The target is a protein adenylyltransferase from Methanomicrobiales. The site spans helices, strands and loops, mixing hydrophobic side chains with charged and polar ones.

Target sequence: MTESQSIKEDVLAKLKVHLPELRERFGIETIGIFGSVSRGEDRPESDVDVLYTFRPGESTLANLVSLGAYLEELFGRKVDLIAERSLSPYIRSEVIAEVVMI

Starting nanobody: DVQLVESGGGLVQPGGSLRLSCAASGRTDIILAMGWFRQAPGKEREFVVAIYWEGGDDDAVSLEGRFTISRDNAKNTVYLQINSLRPEDTAVYYCASMPSFRPDGLGSPDGYDYWGQGTLVTVSS

In silico complex, binder last:
């Protein structure tokens, strides 16, 4: 059985190292991962699902675009940024159960 | 699920202006951004403009300055103002909604999960 290595630990390590910059440059209050990467089930082409919140007054398109570009460069992967307030009630409990917050 | 309904399309003369509306209903609490795309016959859908749902009216990105977008949060409605209309603007205009942000998806149809039926804009003299 041949398995691809998950990028989970690499992504988490990078988020921890870069968290102060994410907060200062992009106004992030909280950030974490969920989905296939958080479960260690990602494939080479998988997006990284990111759950985030902005500090009050920091939720802007400019910050969101800049955050996304920064994370894609940092991870070498496509990212999908999901605001916590936008989680569907049907999947919220599942996401919360698997999310790894930094 | 978000439902989107466009209106306001029609026949206009070159140099004229037109205002399109897109009313959102259903789970509007999941909307991150709203966008407008257009599709001329034989072409792929083309990005026109998008607006961030939480930002002000100026928190938007457009194909060019002739296109502006605004919203009325009380009505869950966005508006596309098209000025200085040209024959090449003839297309079906689609409203779309984005529940999550992919950095390269703002200007791509693949970044939007919910779509309206479209409204036809025809520019002729």

Numbering is sequential along each chain and follows no antibody scheme. Every structure and outcome here is computed, not measured. Each variant edits the incumbent, the best binder so far, and is compared with it.

Does Arg27Asn sacrifice binding strength?

Prediction: Yes, strength is sacrificed. In CDR1, Arg27 rests against target Tyr90, whereas the shorter asparagine only grazes target Ser88 and Pro89. A new contact between binder Ile30 and target Ser86 apparently cannot compensate.

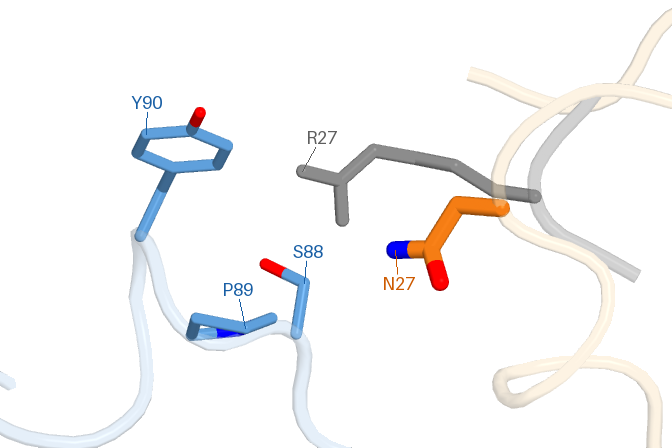
Arg27Asn near target Ser88, Pro89 and Tyr90, with the old side chain gray, the new one orange and target residues blue. Only one of the repeated predictions is pictured each time, with dashes for its possible hydrogen bonds; the description keeps to bonds found in a majority of the models.

Statement: Asp104Tyr would impair recognition of the target. True?

Prediction: True, recognition would be greatly impaired. Asp104 in CDR3 forms a salt bridge with target Lys78, despite lying near the like-charged target Glu72. The variant has no reliable pose, perhaps because that bridge is gone.

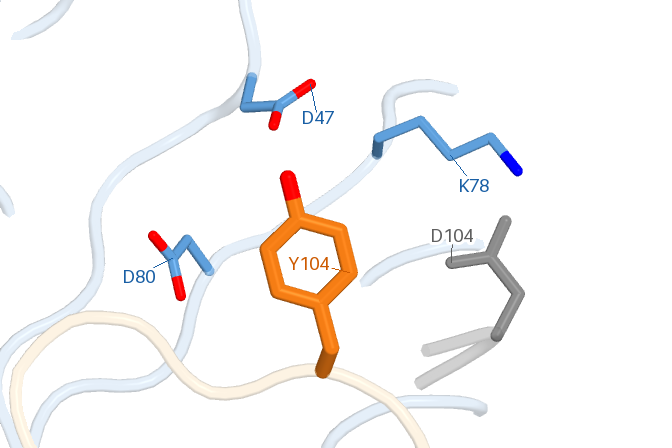
Asp104Tyr overlaid on the incumbent's pose, with target Asp47, Lys78 and Asp80.

Would Ala33Gln be considered an affinity-maturing change?

Prediction: No, it sharply erodes modelled affinity. Ala33 in CDR1 makes no steady target contact, yet glutamine leaves the binder's placement uncertain. The contacts do not explain why.

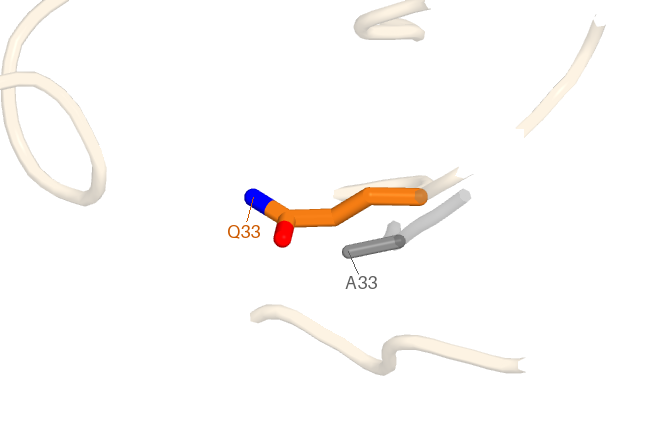
Ala33Gln, with no target residue close enough to draw.

In the computational model, does Asp59Tyr tighten or loosen the complex?

Prediction: It loosens the complex greatly. Asp59 in CDR2 touches target Leu61 and hydrogen-bonds to its backbone. A bulky ring probably cannot reproduce that compact polar link, and no dependable pose emerges.

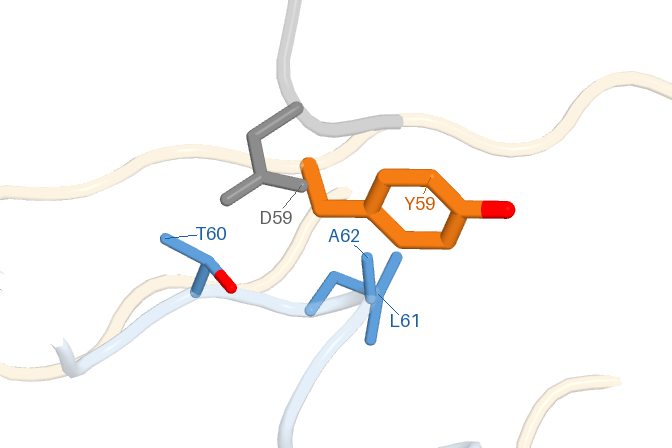
Asp59Tyr overlaid on the incumbent's pose, with target Thr60, Leu61 and Ala62.

Does Asp58Asn sacrifice binding strength?

Prediction: No, computed strength is roughly preserved. Neither side chain steadily engages the target from this CDR2 position, so the charge seems dispensable. The starting design remains the incumbent.

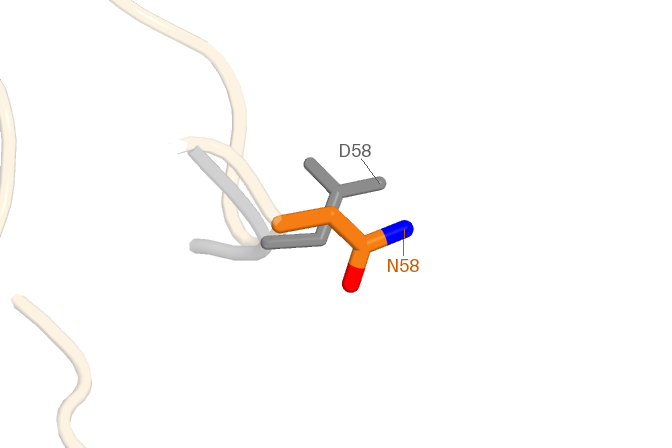
Asp58Asn, with no target residue within drawing range.

Statement: Phe101Ile would impair recognition. True?

Prediction: True, and severely. Phe101 in CDR3 nestles against target Leu64, Val65 and Leu81, with a backbone-to-backbone hydrogen bond to Leu81. Isoleucine yields no trustworthy pose, suggesting that this hydrophobic patch prefers a broad ring to a smaller, branched group.

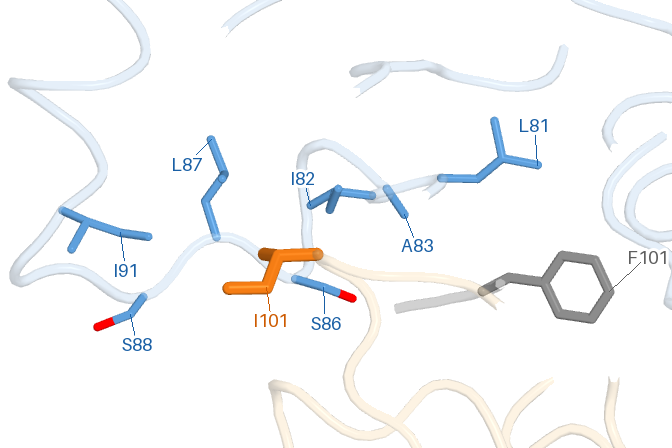
Phe101Ile overlaid on the incumbent's pose, with target Leu81, Ile82 and Ala83.

Would Leu32Phe be considered affinity-maturing?

Prediction: No, expected affinity falls steeply. Leu32 in CDR1 meets target Leu64, while phenylalanine leaves the docking unresolved. Both are hydrophobic, so size or shape is the likely problem.

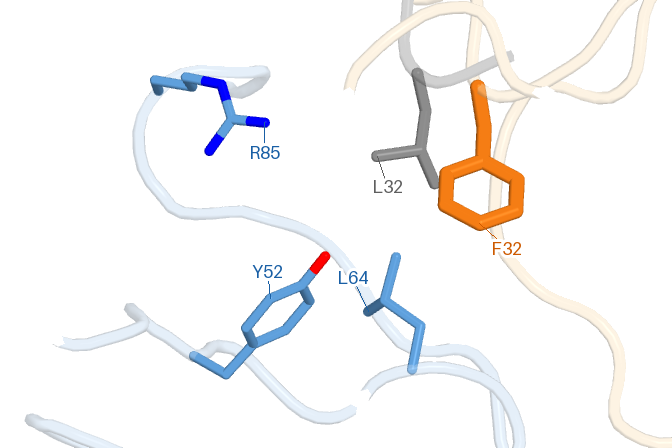
Leu32Phe with target Tyr52, Leu64 and Arg85.

In the model, does Leu32Asp + Glu54Asp + Ser100Arg + Arg102Ile tighten or loosen the complex?

Prediction: It loosens the complex greatly, leaving no clear pose. In the incumbent, Leu32 touches target Leu64, and Glu54 in CDR2 hydrogen-bonds to target Ser59 and forms a salt bridge with target Arg85. In CDR3, Ser100 and Arg102 hold target Asp80 by a hydrogen bond and a salt bridge, respectively. Disturbing these pairings plausibly hurts, but no single edit can be blamed.

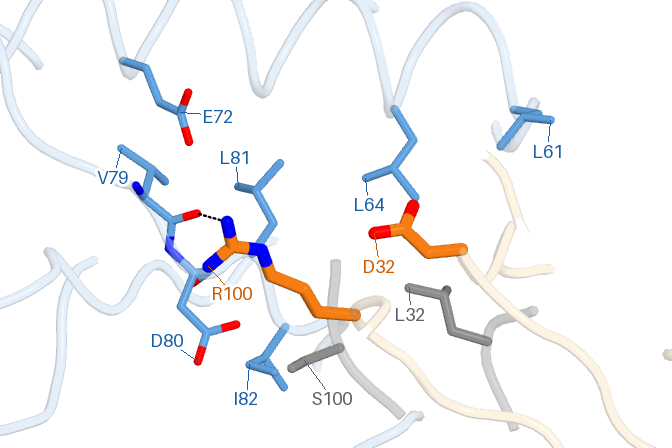
Ser100Arg and Leu32Asp with target Leu64, Asp80 and Ile82.

Does Ile31Glu + Glu54Ser + Phe101Leu + Pro103Ser sacrifice binding strength?

Prediction: Yes, much of the predicted strength goes, and the pose becomes unreliable. Ile31 in CDR1 only brushes target Arg85, but the other edits remove Glu54's pairing charge, Phe101's ring and the CDR3 proline lying against target Gly68, Glu72 and Val79. Their effects cannot be separated.

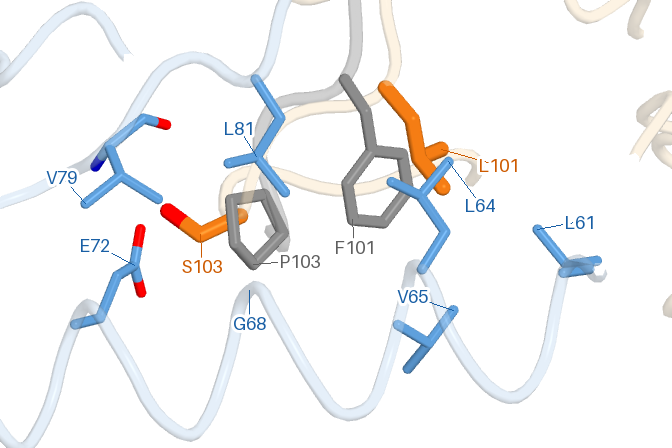
Phe101Leu and Pro103Ser overlaid on the incumbent's pose, with target Leu64, Val65, Glu72 and Leu81.

Statement: Asp104Arg would impair recognition. True?

Prediction: True, recognition would suffer badly. Arginine replaces the salt-bridge partner of target Lys78 with a positive charge, possibly turning attraction into repulsion. No convincing pose results.

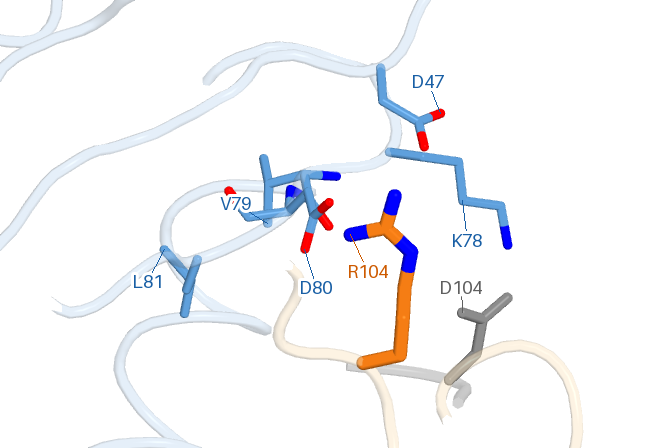
Asp104Arg overlaid on the incumbent's pose, with target Asp47, Lys78 and Asp80.

Would Tyr52His count as affinity-maturing?

Prediction: No, it heavily erodes computed affinity. Binder Tyr52 in CDR2 hydrogen-bonds to target Ser59 and lies across target Thr60, Leu61 and Leu64. Histidine, shorter and more polar, probably cannot do both jobs, and the binder's placement becomes doubtful.

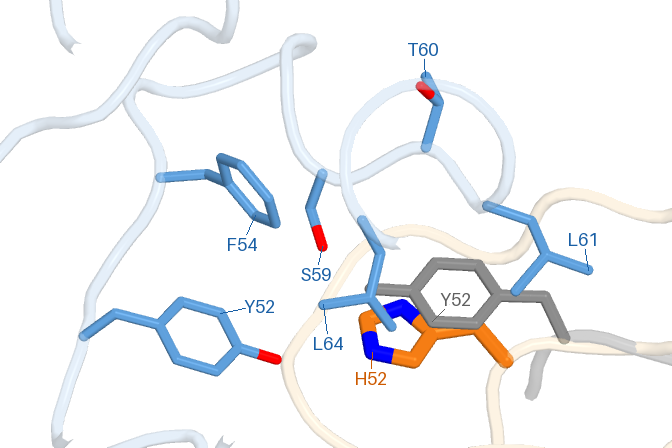
Tyr52His with target Ser59, Thr60, Leu61 and Leu64.

In the model, does Asp58Asn + Pro103Ile + Asp104Tyr + Gly105Leu tighten or loosen the complex?

Prediction: It tightens the complex, and all four edits enter the incumbent. Ile103 trades proline's contacts for target Val65 and Ala69, a suitably nonpolar helix surface. Tyr104 gives up the salt bridge and only skims target Glu72, but no longer places a like charge beside it. Binder Asn58 and Leu105 make no steady contact, while Ile30 gains one with target Ser86.

Alone, Asp104Tyr is very harmful and Asp58Asn about neutral. The neighboring CDR3 edits may therefore reshape the loop to accommodate tyrosine, though neither is isolated.

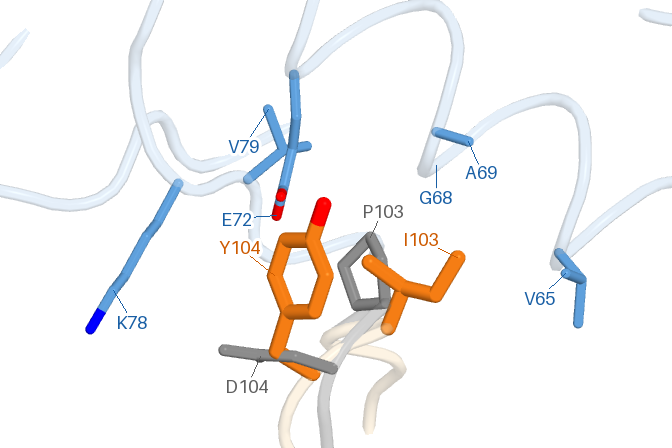
Pro103Ile and Asp104Tyr with target Val65, Ala69, Glu72 and Lys78.

Does Asp29Pro sacrifice binding strength?

Prediction: Yes, modelled strength drops sharply. Asp29 only lightly touches target Arg85 and Ser86, yet the variant has no dependable pose. Proline's constrained backbone may distort CDR1.

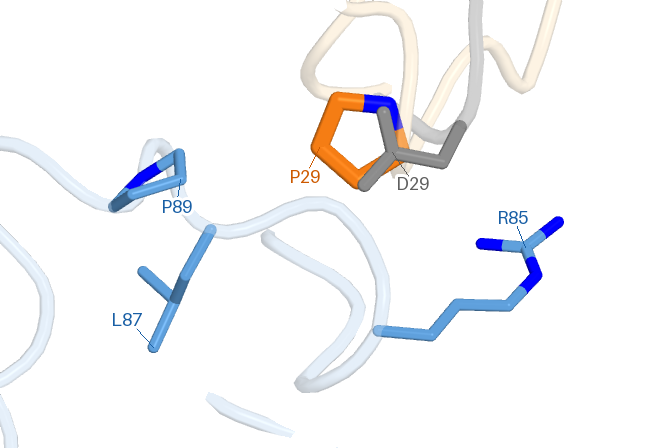
Asp29Pro overlaid on the incumbent's pose, with target Arg85, Leu87 and Pro89.

Statement: Ile30Ser would impair recognition. True?

Prediction: Not true; recognition would improve, and Ser30 joins the incumbent. Ile30 in CDR1 leans on target Ser86, which serine hardly reaches. A small polar group may suit this polar spot, but the contacts alone do not explain the gain.

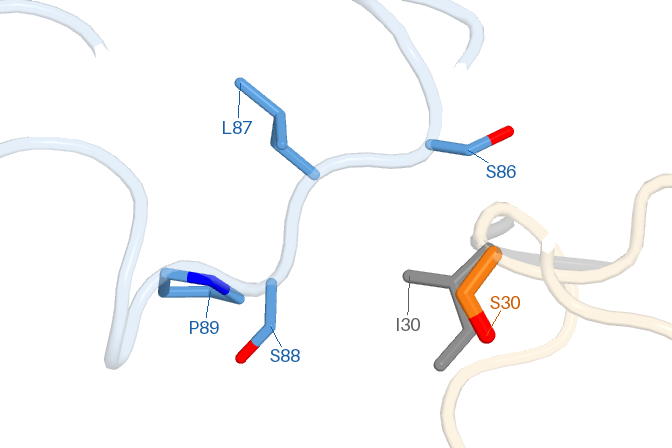
Ile30Ser with target Ser86, Leu87, Ser88 and Pro89.

Would Gly55Leu be an affinity-maturing change?

Prediction: No, it greatly erodes predicted affinity. Gly55 grazes target Ser59, and leucine keeps no steady contact. With so little contact lost, the cause may be that CDR2 needs glycine's small size or backbone freedom.

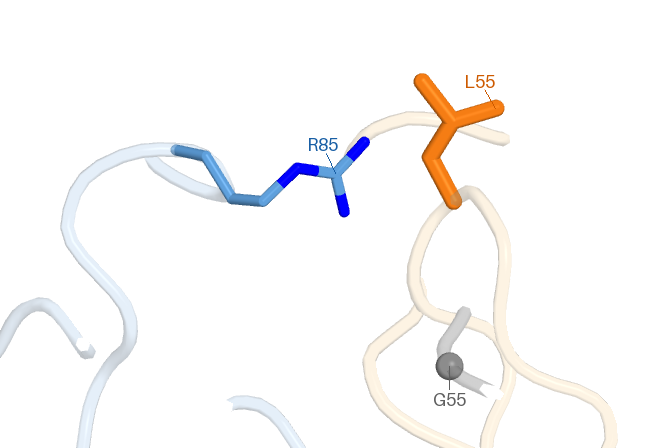
Gly55Leu with target Arg85, the incumbent overlaid on the variant's pose.

In the model, does Arg27Leu tighten or loosen the complex?

Prediction: It loosens the complex greatly. In this incumbent, Arg27 touches target Pro89 and hydrogen-bonds to the backbone of target Leu87. Leucine sits against target Pro89 and Tyr90, but its side chain cannot hydrogen-bond. Together with Arg27Asn, this suggests a need for arginine's long polar reach or its charge.

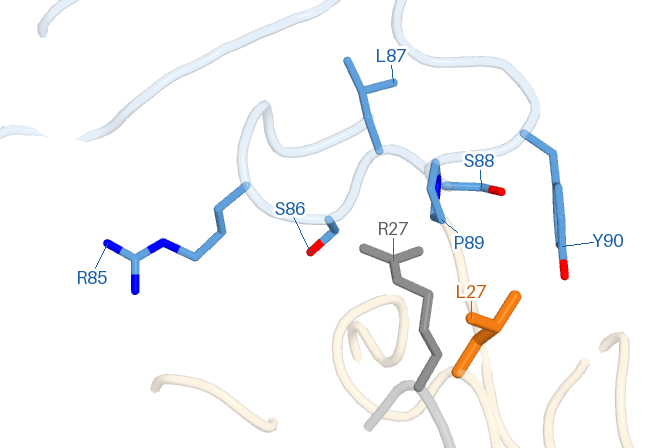
Arg27Leu with target Leu87, Pro89 and Tyr90.

Does Ala33Gln, made on the current incumbent, sacrifice binding strength?

Prediction: No, computed strength improves, and the edit is kept. Unlike alanine, Gln33 just reaches target Leu61. Binder Glu54 also gains packing against target Ser59, and binder Ile103 against target Gly68 and Glu72. Since the same edit badly harms the starting design, its benefit appears to depend on the edits adopted since, perhaps through a shift in how the binder sits.

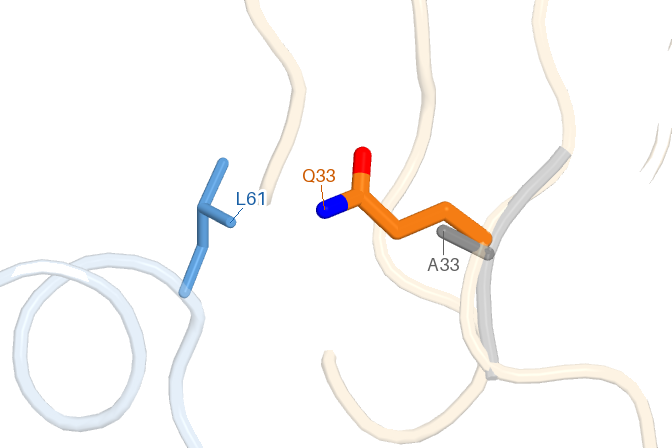
Ala33Gln with target Leu61.

Statement: Tyr104Phe would impair recognition. True?

Prediction: True, recognition would be severely impaired. By now Tyr104 lies against target Glu72 and Lys78 and hydrogen-bonds to target Asp47. Phenylalanine lacks only the hydroxyl yet gives no reliable pose, suggesting that this bond matters in such charged surroundings.

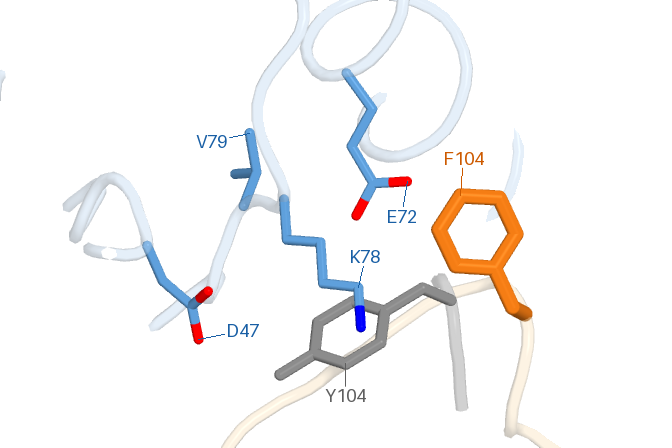
Tyr104Phe with target Asp47, Glu72 and Lys78.

The best design carries Ile30Ser + Ala33Gln + Asp58Asn + Pro103Ile + Asp104Tyr + Gly105Leu. It is predicted to bind far better than the start, with a confidently modelled interface.

Final sequence: DVQLVESGGGLVQPGGSLRLSCAASGRTDSILQMGWFRQAPGKEREFVVAIYWEGGDNDAVSLEGRFTISRDNAKNTVYLQINSLRPEDTAVYYCASMPSFRIYLLGSPDGYDYWGQGTLVTVSS

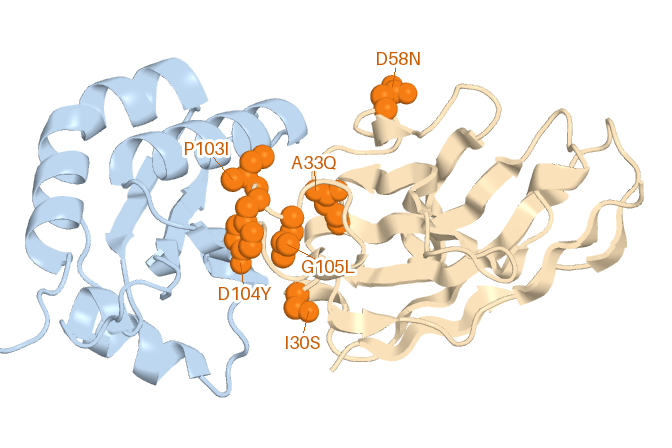
The final complex, with the target pale blue, the binder pale orange and side chains that differ from the start as orange spheres.

The predictions favor a binder that covers the target's hydrophobic Leu61, Leu64, Val65 and Leu81 with Leu32 and the rings of its own Tyr52 and Phe101. Polar links surround this core: binder Asp59 to the target's Leu61 backbone, binder Tyr52 and Glu54 to target Ser59, and binder Glu54 to target Arg85. Binder Ser100 and Arg102 meet target Asp80, though they, like Glu54, are never edited alone.

They also favor arginine at binder position 27, serine at 30 and glycine at 55. Nonpolar Ile103 on the target helix and hydroxyl-bearing Tyr104 are favored as part of a set that includes Leu105, and Gln33 only in the edited background. The changes to avoid on the binder are shrinking the core rings, adding bulk at 32, 55 or 59, shortening Arg27, placing proline at 29, and putting arginine or phenylalanine at 104.